The target was a DUF3788 domain-containing protein from Bacillota: MIDLQDRNHIPSMEELEDLIRNPLFGKFCLEMEQRYGVCGKPEFSRCDWERGWNLKFKKSGKSLCVIYPRENYITVMVVVGAKEKGTVEEQLLELSPLLQDVYHHTKEGNGQRWLMIDLEDEGNVYRDVLKLIDIRYQCR

The starting design was a 73-residue helical minibinder: NEEEEFQAVLREAREKIEEALRRHREDPGMTESDLDDLLEDLSITAAREVPARQQALFMEIYGQMVAELKAQQ

Here is the predicted structure of the unmutated complex.
């Protein structure tokens, strides 16, 4: 099993898939490529908050999401910034209760909410996270 | 050392904001919306380098730096 705390070992996609052991990860990455033409880029966070390798998806200078690898699931961070806030709040009641709860409990700083969402399967939360990411992509 | 690391993150962020503003000024293809996205991405990248308890303060200072540097143009 790879060590995500080892700054000197950049994880491969195969190593991440083996660590996560959940097919939703590969499907999520494929969806990002199919929709936006982006591949995840490994980045290492040095801070004690979420220290280690994560996978950042970015298009034309705009961050779309970050995947934090977990065993048997992933945590996806999606930023709701000033451009997205109105659209997200208009649709919030149509999103899963988990996302509504995360949104309301995430503190806004400098016009941004950093939503941390655990994805365990390809159910409603998975589809709604993809909807949030599409809102980020479309709000240019 | 925690303070020194925080100030180093701020210093690096300031340099990248300055570069982004210069690039926007010099590149006719870079819209104001493109600049906003770049500055947001820079804040996200930098804020991940500070401890959770300092992120709110970092984001406040970051916003002030962007406003200050824009006013100097």
């Amino acid at each position: 099993m790879i060590d995500l705390q080892d700054r000197n070992h950049i994880p491969s996609m195969e190593e991440l898939e083996d660590l996560i052991r959940n097919p939703l990860f590969g499907k999520f990455c494929l969806e990002m490529e199919q929709r936006y033409g982006v591949c995840g880029k490994p980045e290492f966070s040095r801070c004690d908050w979420e220290r280690g390798w994560n996978l950042k998806f970015k298009k034309s200078g705009k961050s779309l999401c970050v995947i934090y690898p977990r065993e048997n699931y992933i945590t996806v961070m999606v930023v709701v910034g000033a451009k997205e806030k109105g659209t997200v709040e208009e649709q919030l009641l149509e999103l899963s209760p988990l996302l509504q709860d995360v949104y309301h409990h995430t503190k806004e700083g400098n016009g941004q909410r950093w939503l941390m969402i655990d994805l365990e399967d390809e159910g409603n939360v998975y589809r709604d996270v993809l909807k949030l990411i599409d809102i980020r992509y479309q709000c240019r | 050392n925690e303070e020194e690391e925080f100030q180093a993150v701020l210093r690096e962020a300031r340099e990248k904001i300055e570069e982004a503003l210069r690039r926007h000024r010099e590149d006719p293809g870079m819209t104001e919306s493109d600049l906003d996205d770049l500055l947001e991405d820079l804040s996200i990248t930098a804020a991940r380098e500070v401890p959770a308890r300092q992120q709110a303060l970092f984001m406040e200072i970051y916003g002030q730096m962007v406003a200050e540097l824009k006013a100097q143009q």

The binder's second helix covered most of the site. Its acidic side chains met the target's basic Lys56, Lys58, Lys62, Lys83, Arg136 and Arg140, while its Ile44 rested on the target's Val79 and Trp114. The third helix reached the target's Trp49 and Asn110. All structures and binding effects here were computed and would need testing by experiment.

## Trial 1: D37E and M59Y

Binder Asp37 had formed salt bridges with the target's Lys62, Lys83 and Arg140, and binder Met59 had touched target Asn110. The D37E and M59Y replacements seemed to hurt predicted binding badly. No reliable pose emerged. A longer acid may have fitted poorly among three basic partners, but the tyrosine could also have been responsible.

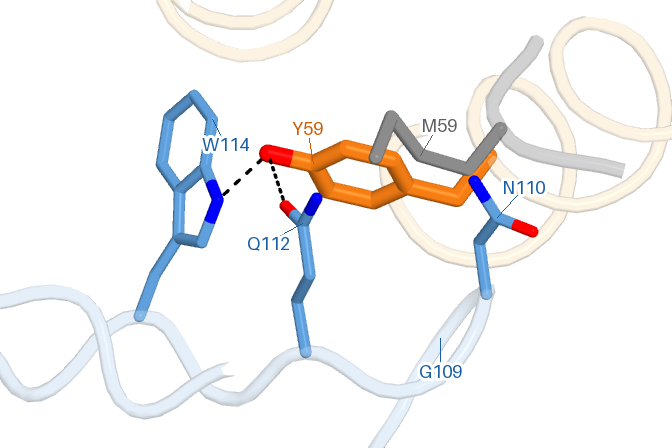
M59Y is shown with the old side chain gray, the new one orange, and target Gly109, Asn110, Gln112 and Trp114 blue. Each close-up shows one of several predicted models, with close polar atoms joined by dashes; a bond that most other predictions lack is treated as absent in the text.

## Trial 2: R48K

Late in helix 2, Arg48 had contacted the target's Glu43, Ser45, Asn54 and Trp114, close to the like charge of target Lys56. After R48K, the predicted affinity was higher, and this became the running best. Lysine kept the backbone hydrogen bond to target Ser45 and added one to Cys47, while the other contacts dropped away. Its smaller tip may have been easier to accommodate.

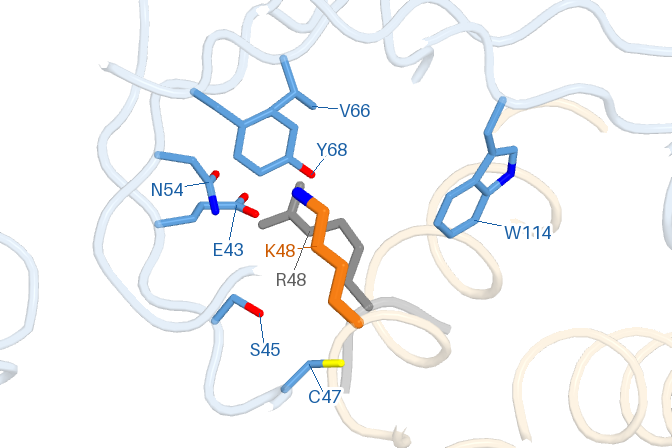
R48K is shown with target Glu43, Ser45, Cys47, Asn54 and Trp114.

## Trial 3: K48E

Binder Lys48 had made backbone hydrogen bonds to target Ser45 and Cys47. The K48E variant's computed binding was on par with that of the running best, so lysine stayed. Glutamate kept both bonds, added one to target Asn54 and paired with target Lys56, which lost its salt bridge to binder Asp41. Gain and loss perhaps cancelled.

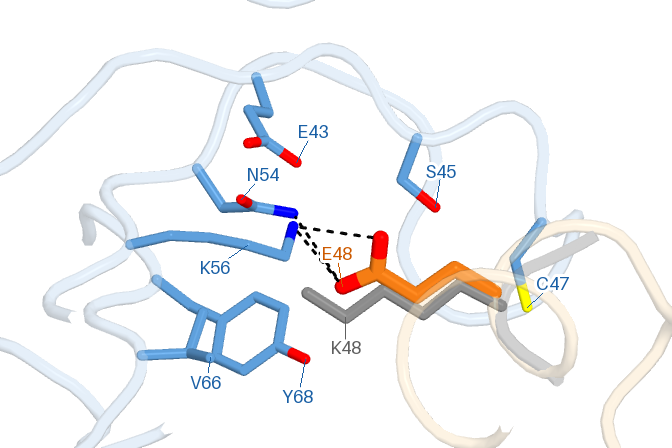
K48E is shown with target Ser45, Cys47, Asn54 and Lys56.

## Trial 4: E40I and G63I

Binder Glu40 had paired with target Arg136 and touched Gln112, near the target's acidic Glu84. Gly63, in helix 3, had grazed target Asn110. Given E40I and G63I, the binder was predicted to bind far worse. Ile40 lay against target Val79 and Gln112, and Ile63 against target Asn110, but the salt bridge vanished, as did contacts made by binder Ser43 and Met59. The added packing apparently did not repay these losses.

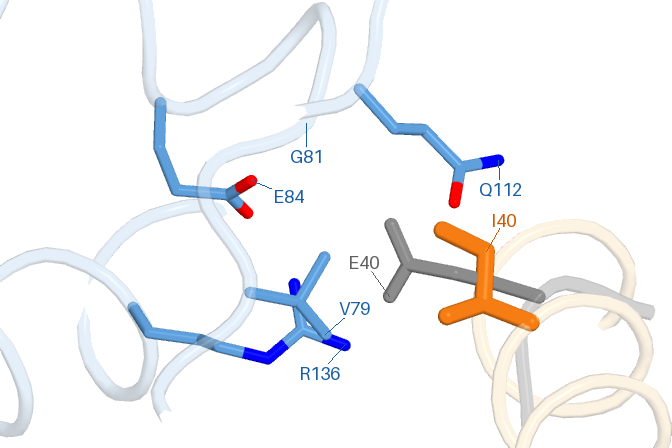
E40I is shown with target Val79, Glu84, Gln112 and Arg136.

## Trial 5: E49D and P51H

Glu49, ending helix 2, had formed a salt bridge with target Arg46, and Pro51, in the following loop, had brushed target Cys47 and Asp48. Grafting E49D and P51H onto the running best improved its modelled grip, and both were carried forward. Aspartate kept the salt bridge and also packed against the arginine, while histidine remained peripheral. The shorter acid may have made a snugger pair, though neither replacement was tested alone.

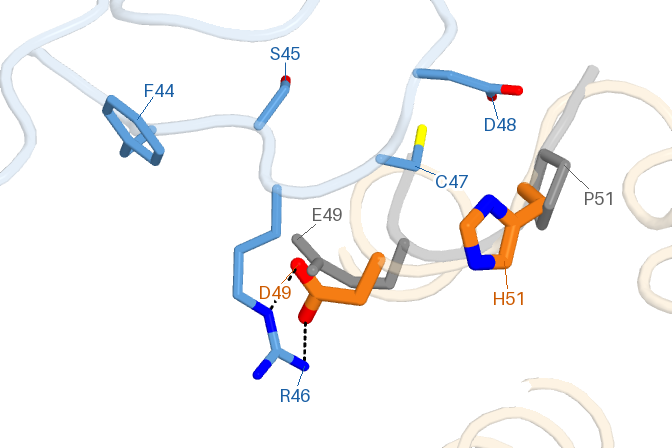
E49D and P51H are shown with target Arg46, Cys47 and Asp48.

## Trial 6: V50L and M59H

The binder's loop residue Val50 had scarcely reached target Cys47, and its Met59 had lain against target Asn110 and Gln112. V50L and M59H made the binder far inferior to the running best in predicted binding. Leucine stayed marginal, histidine met target Gly109, Asn110 and Trp114, and binder Lys48 lost its packing against target Ser45. These contacts did not readily explain so large a drop.

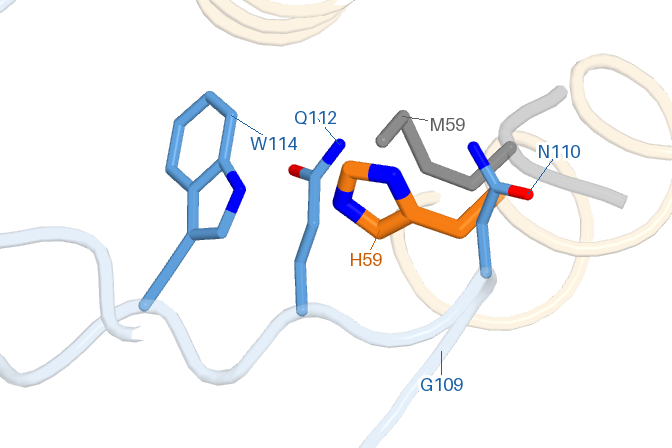
M59H is shown with target Gly109, Asn110, Gln112 and Trp114.

## Trial 7: K48R and D49E

In the running best, Lys48 had paired with target Glu43 and contacted Ser45, Arg46, Cys47 and Asn54, while binder Asp49 held target Arg46. K48R and D49E, which restored the starting residues, seemed to hurt predicted binding. The contacts hardly changed and offered no clear cause, though the smaller side chains may have made them with less strain.

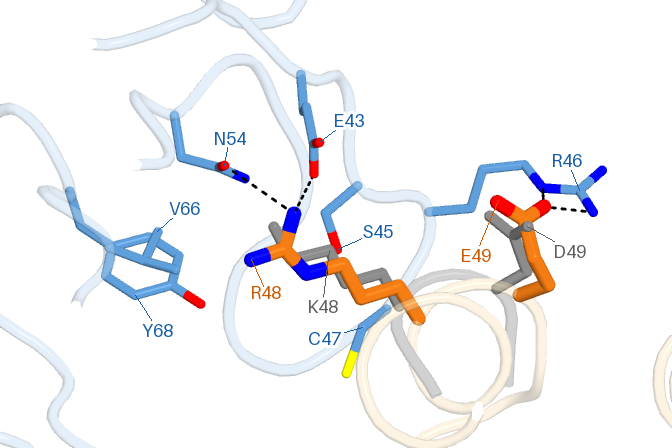
K48R and D49E are shown with target Glu43, Ser45, Arg46, Cys47 and Asn54.

## Trial 8: D41Y and Q55R

Asp41, in helix 2, had bridged the target's Lys56 and Lys58, and Gln55, in helix 3, had skimmed target Cys47 and Trp49. After D41Y and Q55R, the predicted affinity was far lower. The binder could not be placed with confidence. Removing an acid and adding a base plausibly worked against this positively charged site.

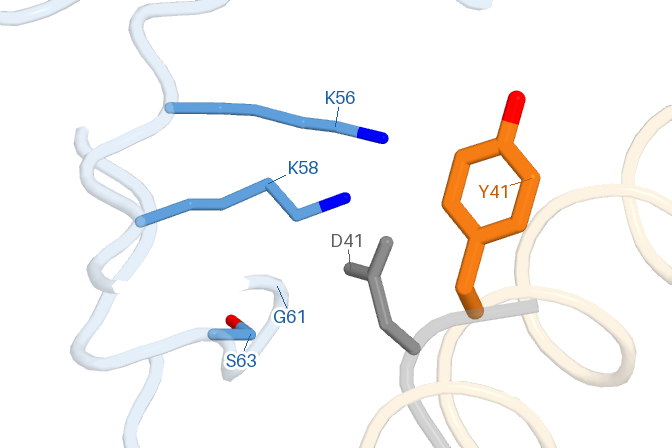
D41Y is shown with target Lys56, Lys58, Gly61 and Ser63.

## Trial 9: E40D and D41W

Binder Glu40 had paired with target Arg136, and binder Asp41 with target Lys56 and Lys58. The computed binding of the variant carrying E40D and D41W was far weaker than that of the running best. Again there was no trustworthy pose. Tryptophan could not supply the lost charge, and the shortened acid may have fallen short of its partner.

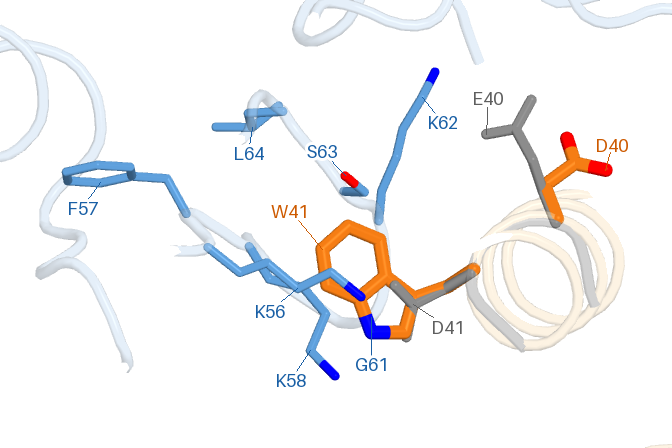
D41W and E40D are laid onto the earlier design's pose, with target Lys56, Lys58, Lys62 and Ser63.

## Trial 10: I44V

Binder Ile44 had rested on the target's Val79 and Trp114. Given I44V, the binder was expected to bind worse. Valine kept the tryptophan contact but no longer reached Val79, and a new contact between binder Met59 and target Trp114 did not compensate. This single replacement suggested that isoleucine's extra carbon helped fill the hydrophobic patch.

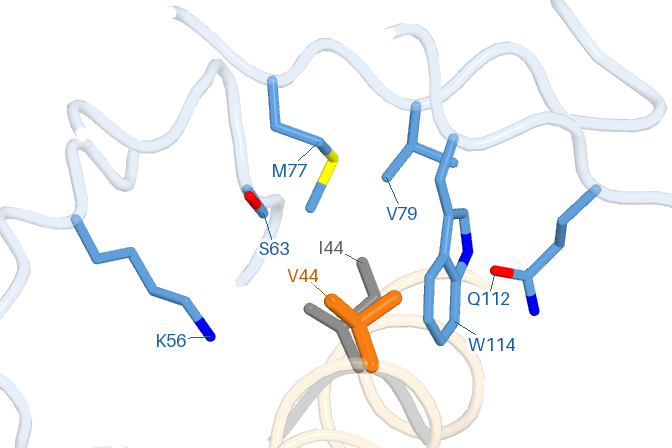
I44V is shown with target Met77, Val79 and Trp114.

## Trial 11: L38F and E40Q

In helix 2, Leu38 had only grazed target Gly61, and Glu40 had paired with target Arg136. Grafting L38F and E40Q onto the running best greatly loosened its modelled grip. Phenylalanine gained no contact. Glutamine touched target Gln112 and held Arg136 by a hydrogen bond in place of the salt bridge. Losing the charge was a plausible cause, although the bulky ring might also have disturbed the binder.

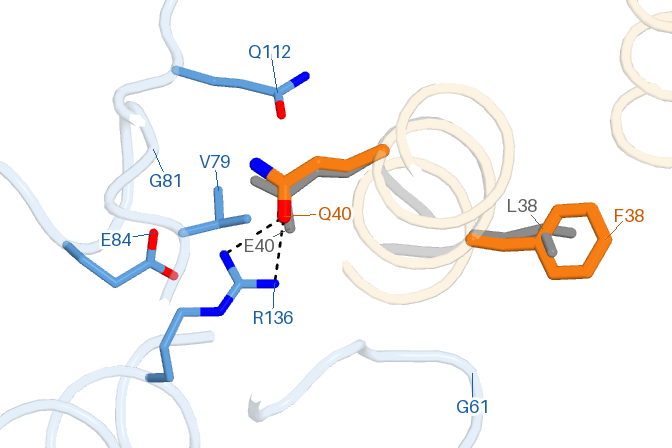
E40Q and L38F are shown with target Gly61, Glu84, Gln112 and Arg136.

## Trial 12: D49E and H51T

Binder Asp49 had packed and paired with target Arg46, while binder His51 lightly touched target Cys47 and Asp48. D49E and H51T left the binder inferior to the running best in predicted binding. Both new residues made the same contacts as the old, leaving the cause unclear. As in trial 7, the result fitted a preference for aspartate without isolating it.

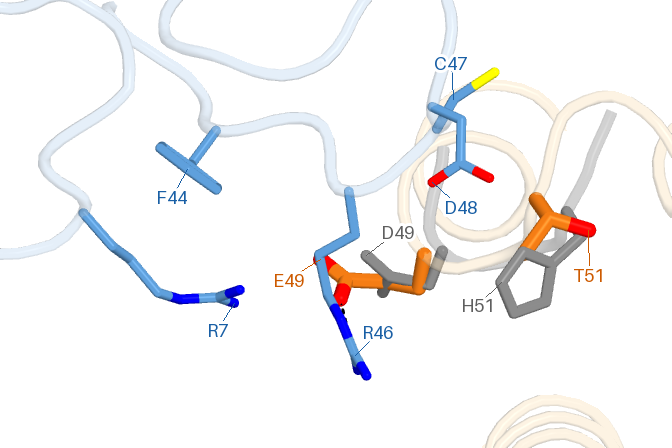
D49E and H51T are shown with target Arg46, Cys47 and Asp48.

## Trial 13: D36Q and D41Y

In helix 2, Asp36 had leaned on target Lys83, and Asp41 had bridged target Lys56 and Lys58. The D36Q and D41Y replacements seemed to hurt predicted binding severely. No dependable pose was found, as with the earlier aromatic replacements at position 41. Each had come with a different second edit, so trading Asp41 for a ring was the likeliest shared cause.

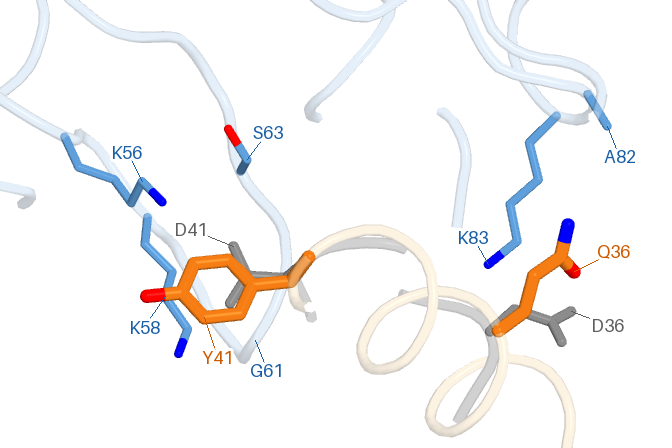
D41Y and D36Q are shown with target Lys56, Lys58 and Lys83.

## Trial 14: A52S, R53H and A56Y

In helix 3, Ala52 had touched target Trp49 and made a backbone hydrogen bond to target Asp48. Binder Arg53 and Ala56 had no lasting target contacts. After A52S, R53H and A56Y, the predicted affinity was higher, and all three joined the running best.

Serine stayed against the tryptophan, and histidine remained outside the interface. Tyrosine lay along target Lys107, Glu108 and Gly109 and hydrogen-bonded to the Lys107 backbone. Binder Met59 shifted from target Asn110 to Gly109 and Trp114, and binder Ser43 lost its bond to target Gln112. Tyrosine's broad ring and hydroxyl probably suited this target loop, though its contribution was not isolated.

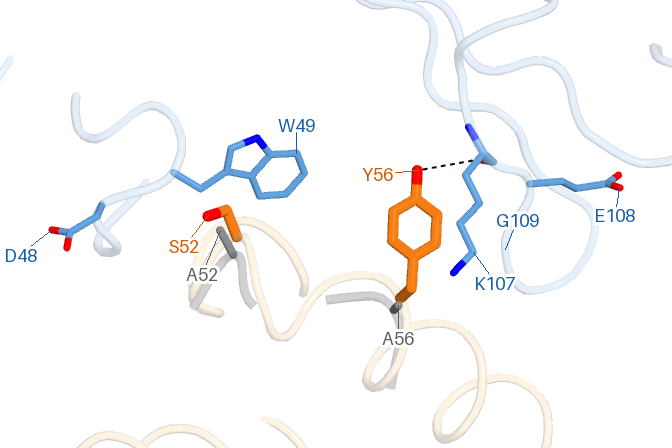
A52S and A56Y are shown with target Asp48, Trp49, Lys107, Glu108 and Gly109.

## Trial 15: S43E and Q55M

Ser43, in helix 2, had only brushed target Gln112 and Trp114, and binder Gln55 had lain against that tryptophan. With S43E and Q55M, computed binding was stronger than that of the running best, and both were kept. Glutamate hydrogen-bonded to target Asn110 and Gln112, while methionine settled on target Trp49. Among other shifts, binder Glu5 gained a salt bridge with target Arg46. Longer polar reach and nonpolar packing on an aromatic ring may both have contributed.

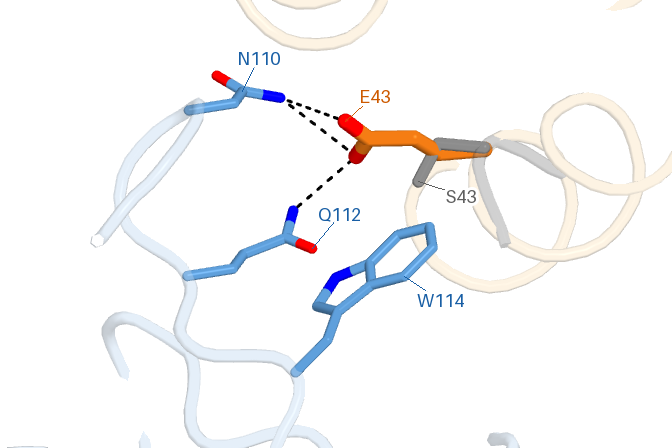
S43E is shown with target Asn110, Gln112 and Trp114.

## Trial 16: E40L and D41E

Binder Glu40 had paired with target Arg136, and binder Asp41 with target Lys56 and Lys58. Given E40L and D41E, the binder was predicted to bind worse. Glu41 kept both salt bridges and bonded to target Ser63, but approached the like charge of target Glu43. Leucine touched target Val79 and gave up Arg136. The lost pairing, the repulsion or both may have outweighed the gains.

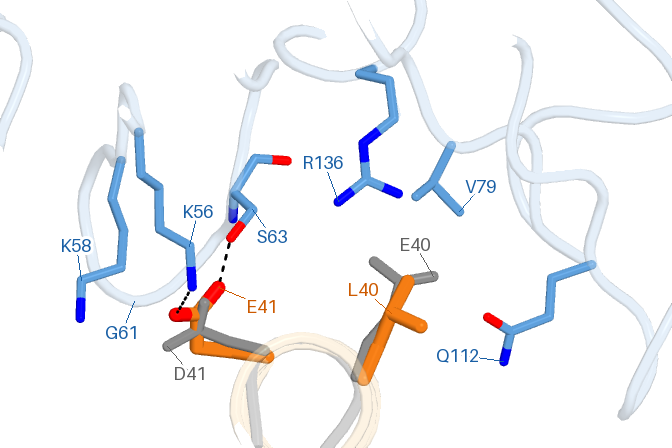
D41E and E40L are shown with target Lys56, Lys58, Ser63, Val79 and Arg136.

## The resulting design

The best design came from trial 15 and carried R48K, E49D, P51H, A52S, R53H, A56Y, S43E and Q55M. Its interface was modelled with confidence, and its predicted binding was far better than the starting design's.

Its sequence was: NEEEEFQAVLREAREKIEEALRRHREDPGMTESDLDDLLEDLEITAAKDVHSHQMYLFMEIYGQMVAELKAQQ

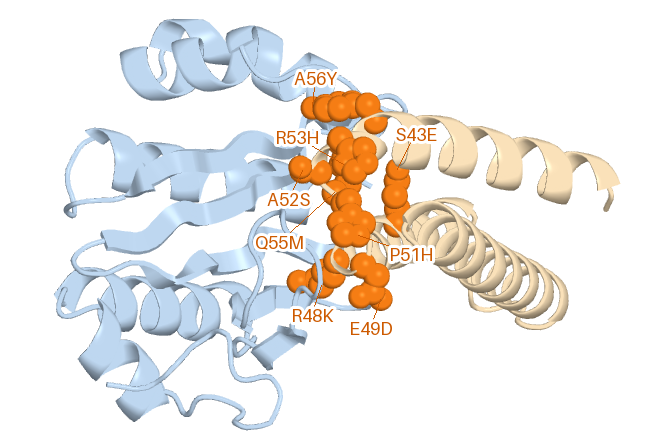
The whole final complex is shown with the target pale blue, the binder pale orange, and side chains that differ from the start as orange spheres.

The predictions favored an acidic second helix, with Asp37 facing target Lys62, Lys83 and Arg140, Glu40 facing target Arg136, and Asp41 facing target Lys56 and Lys58. Beside these, they favored isoleucine over valine at binder position 44, against target Val79 and Trp114. At position 48, lysine outdid arginine and glutamate did about as well as lysine, so positive charge appeared unnecessary there.

Grouped replacements gave less certain support to binder Asp49 at target Arg46, a long polar side chain at binder position 43, and Met55 and Tyr56 against the target's loops. The predictions disfavored every variant that replaced binder Asp37, Glu40 or Asp41, or exchanged flexible Met59 for a ring, though each included a second edit. Overall, they favored keeping the central salt bridges and adding packing around them, and avoiding trades of those acids for hydrophobic bulk.